# Fitting a minibinder to the surface of HpaB

The surface of the HpaB protein covered by this binder combines a helical stretch bearing leucine and phenylalanine side chains, a set of neighboring strands, and loops rich in polar residues. A 68-residue minibinder lies across it, making contact mainly through its helices 1, 3 and 4.

Target sequence: MSSARFETIVRQMCEALDLPDVESVLDRRVLWVEGFEVYLHLPTPQPEDDVKEEALYLRIAYGLPPAGRTLTVFRLLLEANLSVYAQDQAQLGLNDDGVIVLIVRVPLDDDVDGAWICDLLAHYAEHGRYWNNNIFVAHDEMFEGIATGNYLWLRA

Starting binder sequence: SLSLDAQFVYNLGVALRNDGLLSEDDFDEFARLVRNGDASGIVDLMLAAGMSEEQIIEKWKEHLESVQ

Predicted structure:
């Protein structure tokens, strides 16, 4: 992606989110959307004969799963990757600190602008609130019910 | 063919086989579980193949870092 288009998208995102410090976002490649930290990642350029579509990667930090639930949360991450996000260009994983991260690949078609990306981020912020409220902080009884198959609202 | 998300999980299985953590037979079952969307089966297979919880988590972290 060209530097000029990236700058245009960031300015559009900041306008949509009422964020005044565009230069900080351009420099640090991070902003907050609906309570979640979102990192903007530009992939290393590939040989042009192998690259057919430019894309921006969004890394949304959902949170740190509580100790003692690690393997069950891992199953839920796999299930989400294989069902909820299977039709999306998104995938869940763990970063080096063990934080659950959603990585979203945004192909940069002519119709994609910063406002569109902010709408997409609002959609995934709803998923992040689900993870926080039901997986990370839930009482053990509620968590066990979810871990055994109660993902219906994510599948809708 | 696999979606991008299912391809990500499939490629974890490839990495585990290449590291010697899954046999060829275990990998064939891993691949079948991915195509069926059977996340619990995948975790159970990794444990049955002798991976500890710590190894599973570390391989997942390493695998995410291999994706842009």
């Amino acid at each position: 992606m060209s530097s000029a288009r990236f700058e245009t998208i960031v300015r559009q995102m900041c306008e949509a989110l009422d964020l005044p410090d565009v230069e900080s976002v351009l420099d640090r490649r991070v902003l907050w959307v609906e309570g979640f930290e979102v990192y903007l990642h530009l992939p290393t350029p590939q040989p042009e004969d192998d690259v057919k579509e430019e894309a921006l990667y969004l890394r949304i930090a959902y949170g740190l799963p509580p100790a003692g639930r690690t393997l069950t949360v891992f199953r839920l991450l796999l299930e989400a990757n294989l069902s909820v996000y299977a039709q999306d260009q998104a995938q869940l994983g763990l970063n080096d600190d063990g934080v659950i991260v959603l990585i979203v690949r945004v192909p940069l078609d002519d119709d994609v602008d910063g406002a569109w990306i902010c709408d997409l981020l609002a959609h995934y912020a709803e998923h992040g609130r689900y993870w926080n409220n039901n997986i990370f902080v839930a009482h053990d009884e509620m968590f066990e019910g979810i871990a055994t198959g109660n993902y219906l609202w994510l599948r809708a | 063919s696999l979606s991008l998300d299912a391809q990500f999980v499939y490629n974890l299985g490839v990495a585990l086989r290449n590291d010697g953590l899954l046999s060829e037979d275990d990998f064939d079952e891993f691949a079948r579980l991915v195509r069926n969307g059977d996340a619990s089966g995948i975790v159970d297979l990794m444990l049955a193949a002798g991976m500890s919880e710590e190894q599973i988590i570390e391989k997942w972290k390493e695998h995410l870092e291999s994706v842009q």

Every structure and every binding outcome described here is computed, not measured. Each variant makes one substitution in the template, meaning the best binder so far, and is compared with it. A substitution is carried forward only if it improves on that template.

## The chain ends and helix 3

What does Leu4Pro do at the start of binder helix 1? Predicted affinity stays about the same. Leucine rests against target Gln89, whereas proline only grazes target Ala86 and Gln91. Proline is often tolerated in the first turn of a helix, and the lost contact appears to matter little in this template.

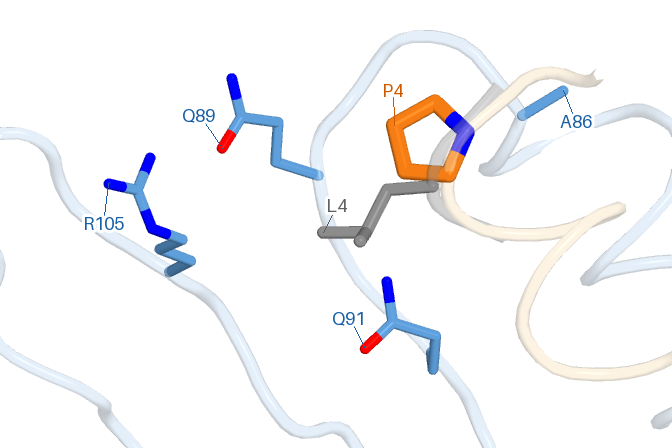
Leu4Pro near target Ala86, Gln89, Gln91 and Arg105, with the old side chain in gray, the new one in orange and target residues in blue. In every panel, a dashed line is a polar contact in that particular model; the text counts only contacts that most of the models share.

How does Gln68Arg fare at the binder's C-terminus? It comes out level with the template in the prediction. Glutamine touches target His41 and hydrogen-bonds to it, while arginine lies against target Gln46 and forms a salt bridge with Asp49. One polar attachment seems to replace another of similar value.

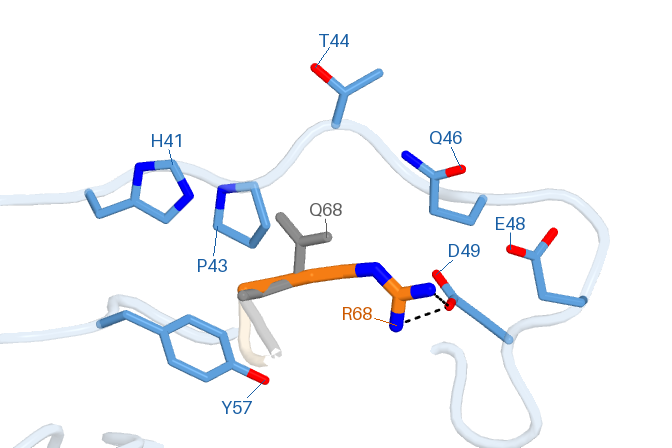
Gln68Arg with target residues including His41, Gln46 and Asp49.

What follows from Ala39Phe in binder helix 3? This substitution is predicted to weaken binding. Alanine's methyl group sits against target Leu78 and Glu79. The variant cannot be placed reliably on the target, so its contacts are unknown, but an aromatic ring may need more room than this spot offers.

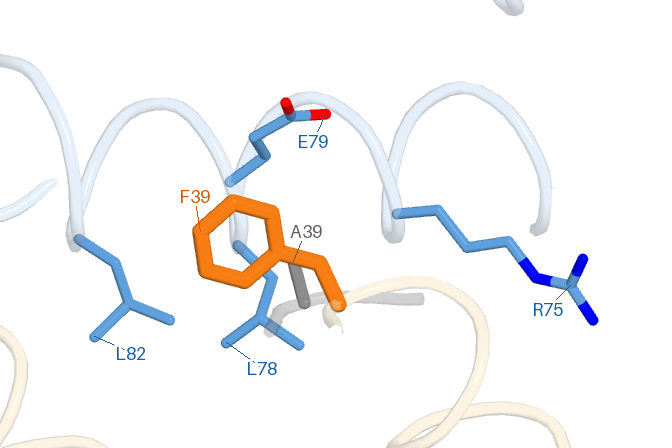
Ala39Phe beside target Arg75, Leu78, Glu79 and Leu82.

Does Ser3Leu, in the binder's N-terminal loop, make a difference? Predicted binding is essentially unchanged. Serine touches target Ala86 and hydrogen-bonds to its backbone, while leucine finds no lasting partner. Binder Leu4 also loses target Gln89, and binder Asp5 loses target Asn81, which suggests that these peripheral contacts contribute little.

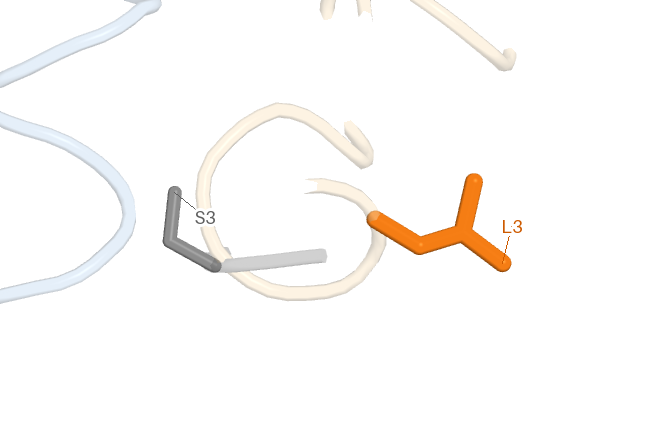
Ser3Leu, with the old binder laid onto the new pose and no target residue close enough to draw.

## Across the contact helices

What is the effect of Phe8Gln in binder helix 1? Predicted affinity decreases. The phenylalanine ring lies against target Gln91, and the variant yields no dependable bound arrangement. A flexible, polar glutamine is probably a poor replacement for the ring's broad packing surface.

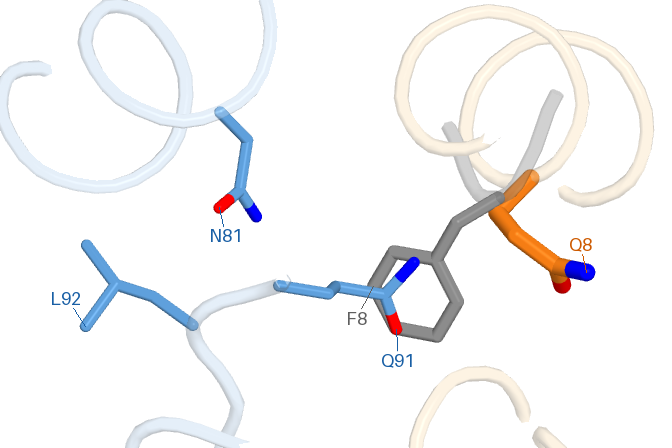
Phe8Gln near target Asn81, Gln91 and Leu92.

How does Ile42Ala, in binder helix 3, compare with the template? It comes out behind in the prediction. Isoleucine makes a hydrophobic contact with target Leu78. The variant's position on the target is uncertain, though a lone methyl group would plausibly leave a gap there.

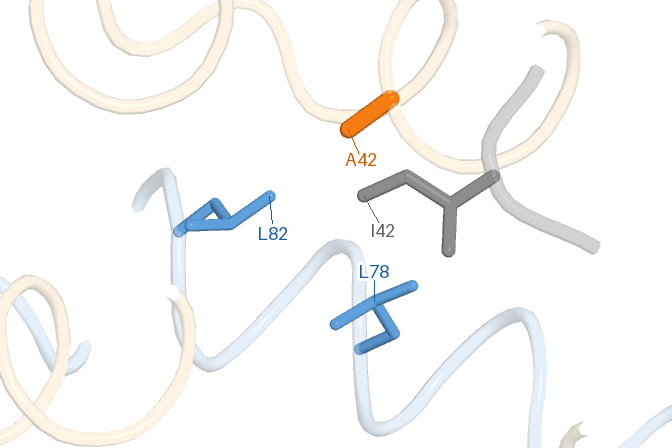
Ile42Ala with target Leu78 and Leu82.

What happens with Glu53Asn in binder helix 4? The change is computed to be unfavorable. Glutamate leans on target Leu71 and hydrogen-bonds to its backbone. The shorter, neutral asparagine may be unable to keep that bond, but there is no trustworthy model of the complex to confirm this.

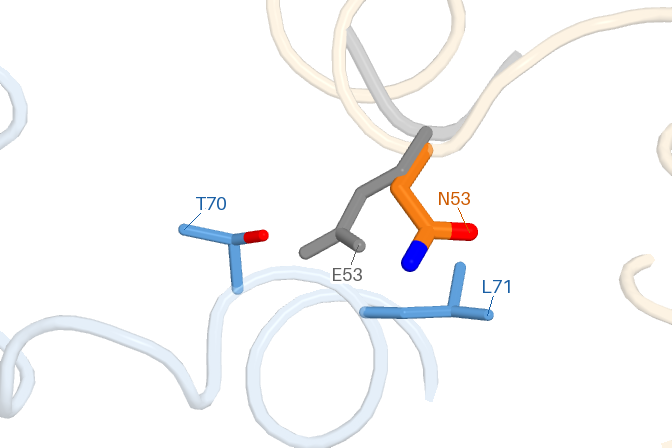
Glu53Asn beside target Thr70 and Leu71.

Where does Ala39Arg, back in binder helix 3, leave the design? Binding is predicted to weaken. Alanine touches target Leu78 and Glu79, so arginine might seem a natural partner for the glutamate, yet no reliable placement emerges. As with phenylalanine, bulk is a plausible obstacle. The starting binder remains the template.

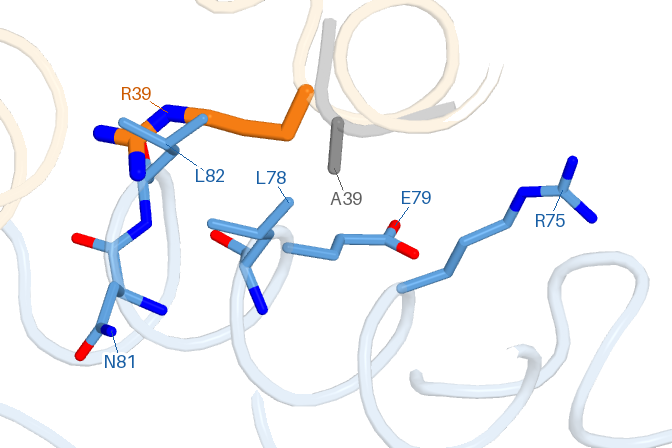
Ala39Arg laid onto the earlier design's pose, near target Arg75, Leu78, Glu79 and Leu82.

## The target's strands and adjoining loops

What does Leu64Thr do late in binder helix 4? Predicted affinity increases greatly, and this variant becomes the template. Leucine contacts target Gly93, Leu94 and Ile103. Threonine gives up Ile103, keeps the others and hydrogen-bonds to the backbone of Leu94, while its own backbone bonds to target Arg59.

Elsewhere, binder Val9, Trp60 and Glu65 gain contacts with target Asn81, Leu77 and Asp96, respectively. A small hydroxyl-bearing side chain can satisfy exposed backbone groups on a strand, and here it may also let the whole binder settle more closely.

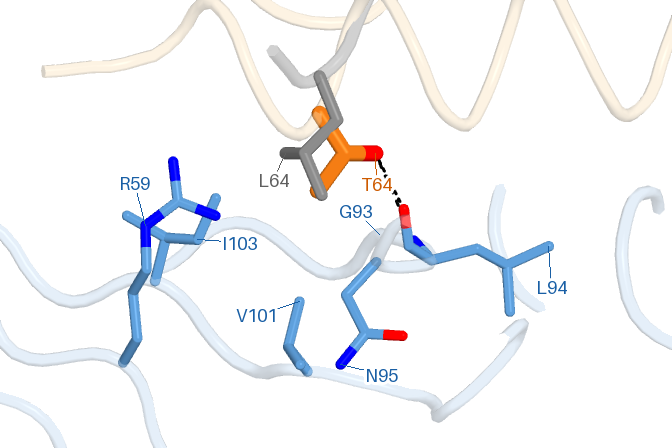
Leu64Thr among target Arg59, Gly93, Leu94 and Ile103.

How does Leu4Phe, in binder helix 1, fare in this template? It falls behind in the prediction. Leucine now contacts target Asp88, Gln89, Gln91 and Arg105. Phenylalanine keeps these, adds Ala90, and forms hydrogen bonds through its backbone to Asp88 and Gln91. The contacts do not explain the decline, a reminder that extra interactions need not improve a design.

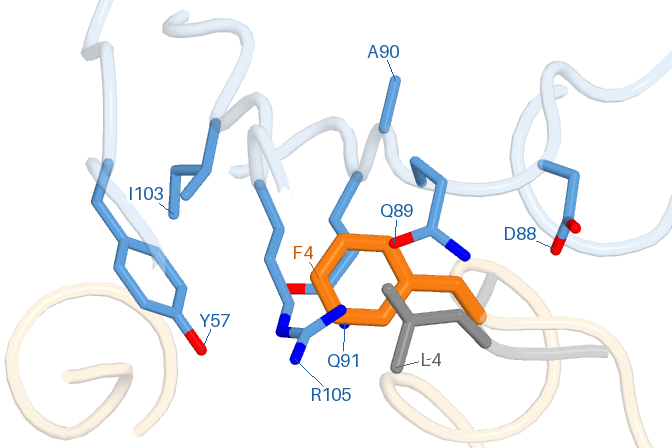
Leu4Phe with target Asp88, Gln89, Ala90, Gln91 and Arg105.

What comes of Lys61Met in binder helix 4? It is predicted to weaken binding. Lysine runs along target Leu94, Asn95 and Asp96 and hydrogen-bonds to the Asp96 backbone. Methionine retains only Leu94. It has a similar shape but no charged amino group, which is probably what suits lysine to this acidic loop.

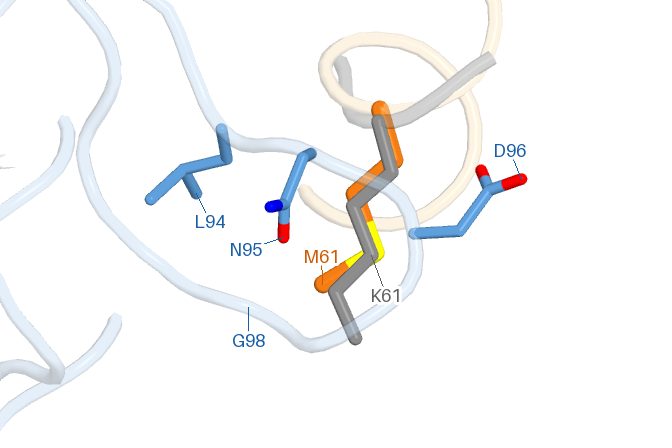
Lys61Met near target Leu94, Asn95, Asp96 and Gly98.

## The target's helical face

Does Leu12Phe in binder helix 1 change the picture? It is predicted to strengthen binding, and it joins Leu64Thr in the template. Both side chains contact target Phe74, so the gain involves no new partner. The larger ring may fill the space better or interact favorably with the target's aromatic ring.

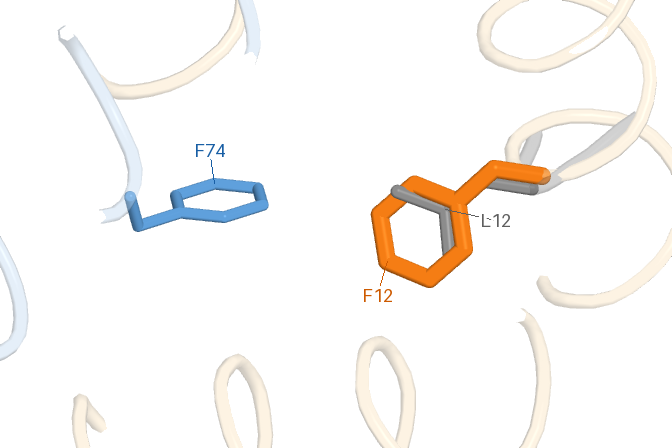
Leu12Phe beside target Phe74.

What is the result of Val43Asp in binder helix 3? Predicted affinity decreases sharply. Valine nestles among target Leu71, Phe74 and Arg75. Aspartate keeps only Arg75, forming a salt bridge with it, and binder Ile56 loses target Leu71 as well. The ion pair apparently cannot repay the lost hydrophobic packing and the cost of putting a charge in a nonpolar patch.

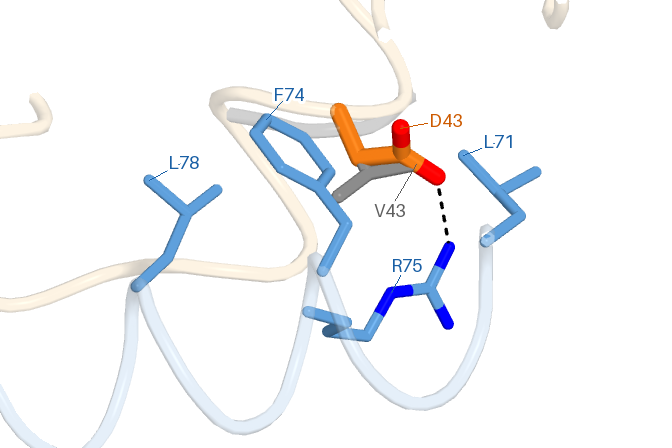
Val43Asp among target Leu71, Phe74, Arg75 and Leu78.

How does binder helix 3 respond to Ala39Leu? The variant comes out far behind in the prediction. Leucine keeps alanine's contacts with target Leu78 and Glu79 and adds Leu82, while binder Asp44 gains a salt bridge with target Arg75. However, binder Val9, Ile42 and Ile56 lose target Asn81, Leu78 and Leu71, respectively. The larger side chain seems to act as a wedge, loosening the interface elsewhere.

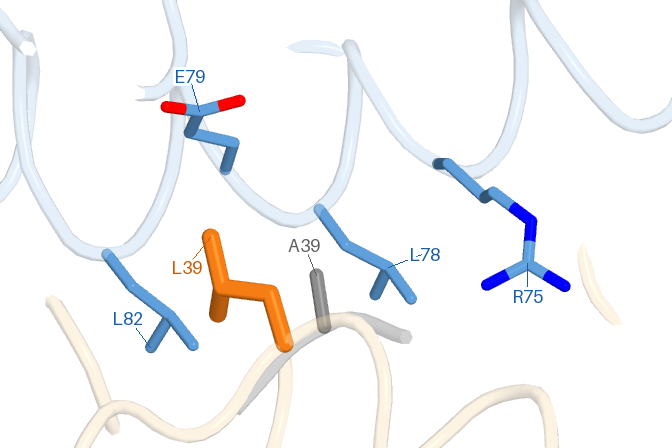
Ala39Leu beside target Arg75, Leu78, Glu79 and Leu82.

## The loops and the neighboring helix

What does the charge reversal Asp5Arg do in binder helix 1? Predicted affinity hardly moves. Aspartate touches target Asn81 and Ala86. Arginine keeps both, reaches Ala90 and Gln91, forms a salt bridge with Asp88 and hydrogen-bonds to the Ala90 backbone. The cost of ordering a long side chain and stripping away its water may offset these additions.

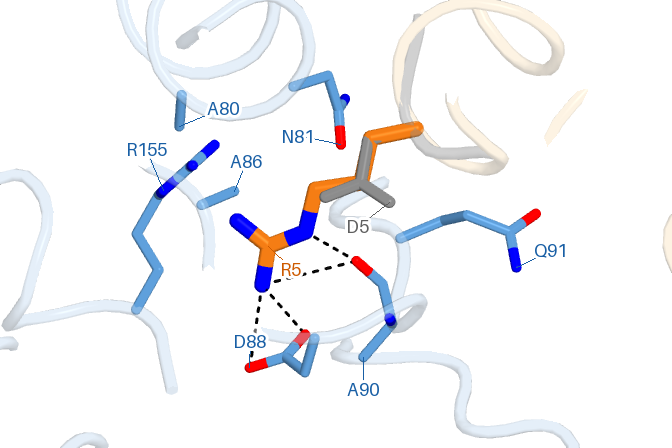
Asp5Arg with target Asn81, Ala86, Asp88, Ala90 and Gln91.

And what of Asp5Met at the same binder position? It is computed to be about neutral. Methionine preserves the contacts with target Asn81 and Ala86 and adds Ala90. Acidic, basic and nonpolar residues fare alike here, so the site appears permissive. The template keeps aspartate.

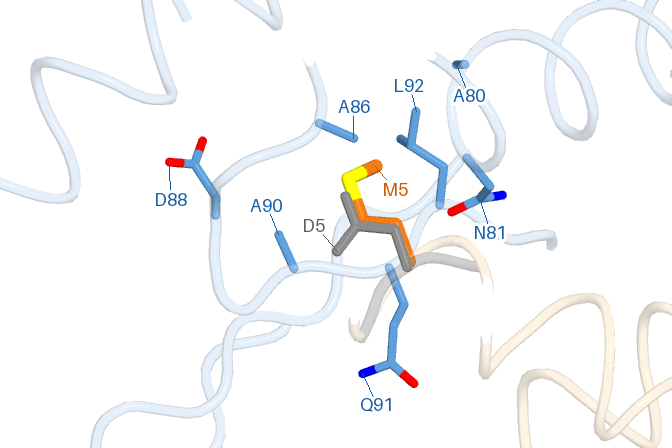
Asp5Met near target Asn81, Ala86, Asp88 and Ala90.

How does Lys61Tyr perform in binder helix 4? Predicted affinity decreases. Tyrosine touches target Asn95 and Asp96 but loses Leu94 and the hydrogen bond to the Asp96 backbone. Binder Glu65 also parts from the like-charged target Asp96, binder Asp5 gains packing and a hydrogen bond with target Gln91, and binder Leu47 reaches target Leu71. Methionine loses the same bond to the backbone, which again points to lysine's amino group as the likely asset.

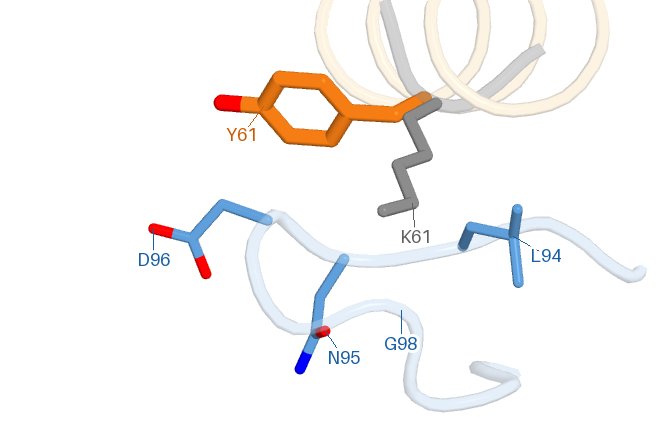
Lys61Tyr near target Leu94, Asn95, Asp96 and Gly98.

Does Ser3His alter anything in the binder's N-terminal loop? The prediction puts it on a par with the template. Serine by now only brushes target Ala86, and histidine makes no consistent contact. As with leucine here, the side chain seems to lie outside the working interface.

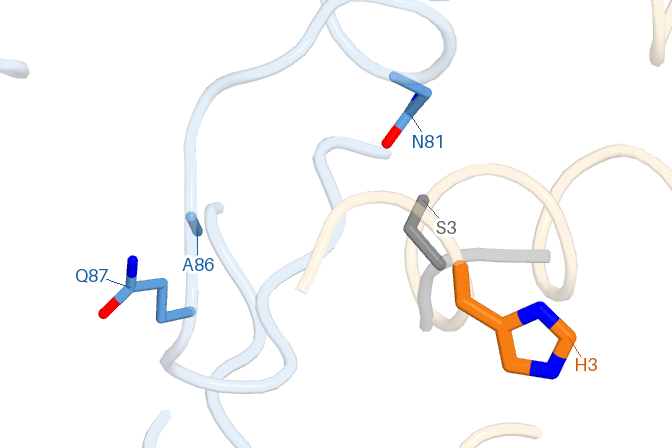
Ser3His with target Asn81, Ala86 and Gln87.

What happens with Ala39Met in binder helix 3? It is computed to be unfavorable. Methionine adds target Leu82 to alanine's partners, Leu78 and Glu79, and binder Glu53 gains target Thr70. Meanwhile, binder Leu4 loses target Gln89, and binder Asp5 and Val9 both lose target Asn81. Even a flexible side chain appears too large to fit without disturbing helix 1.

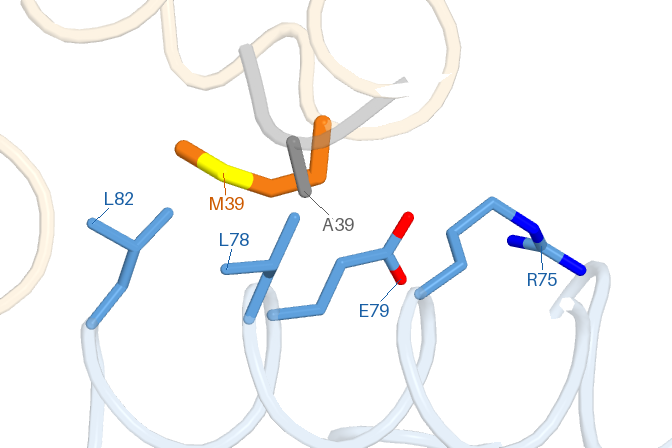
Ala39Met beside target Arg75, Leu78, Glu79 and Leu82.

## The whole interface

The best design carries Leu64Thr and Leu12Phe. It comes out far ahead of the starting binder in the prediction, and its interface is modelled with confidence.

Final binder sequence: SLSLDAQFVYNFGVALRNDGLLSEDDFDEFARLVRNGDASGIVDLMLAAGMSEEQIIEKWKEHTESVQ

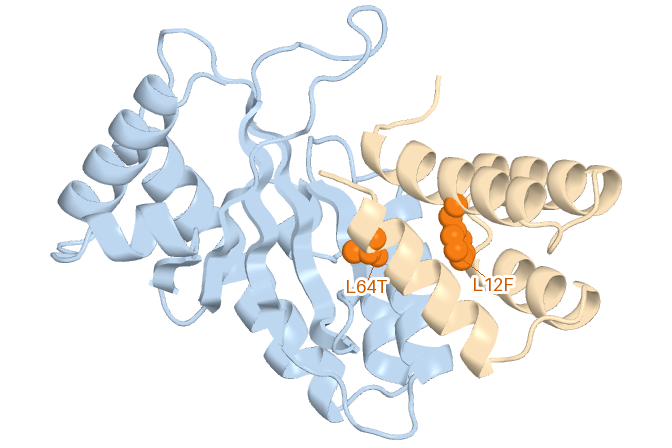
The final complex, with the target in pale blue, the binder in pale orange and the side chains changed by Leu12Phe and Leu64Thr as orange spheres.

Against the target's helical face, the predictions favor closely fitted hydrophobic residues: binder Phe12 on target Phe74, binder Ile42 on target Leu78, and binder Val43 among target Leu71, Phe74 and Arg75. Binder position 39 does best as alanine, since every larger residue tried falls behind. Binder Trp60 spans the target's helix and strand, although no variant tests its contribution.

Around that patch, the predictions favor polar side chains able to reach the target's backbone: binder Thr64 at target Leu94 and binder Lys61 at target Asp96. They also favor keeping the ring of binder Phe8 against target Gln91, and glutamate over asparagine at binder position 53.

Binder positions 3, 5 and 68 tolerate the substitutions tried but gain nothing from them. The changes to avoid, according to the predictions, are added bulk at binder position 39, a negative charge at 43, trimming 42 to alanine, phenylalanine at 4 and loss of the lysine at 61.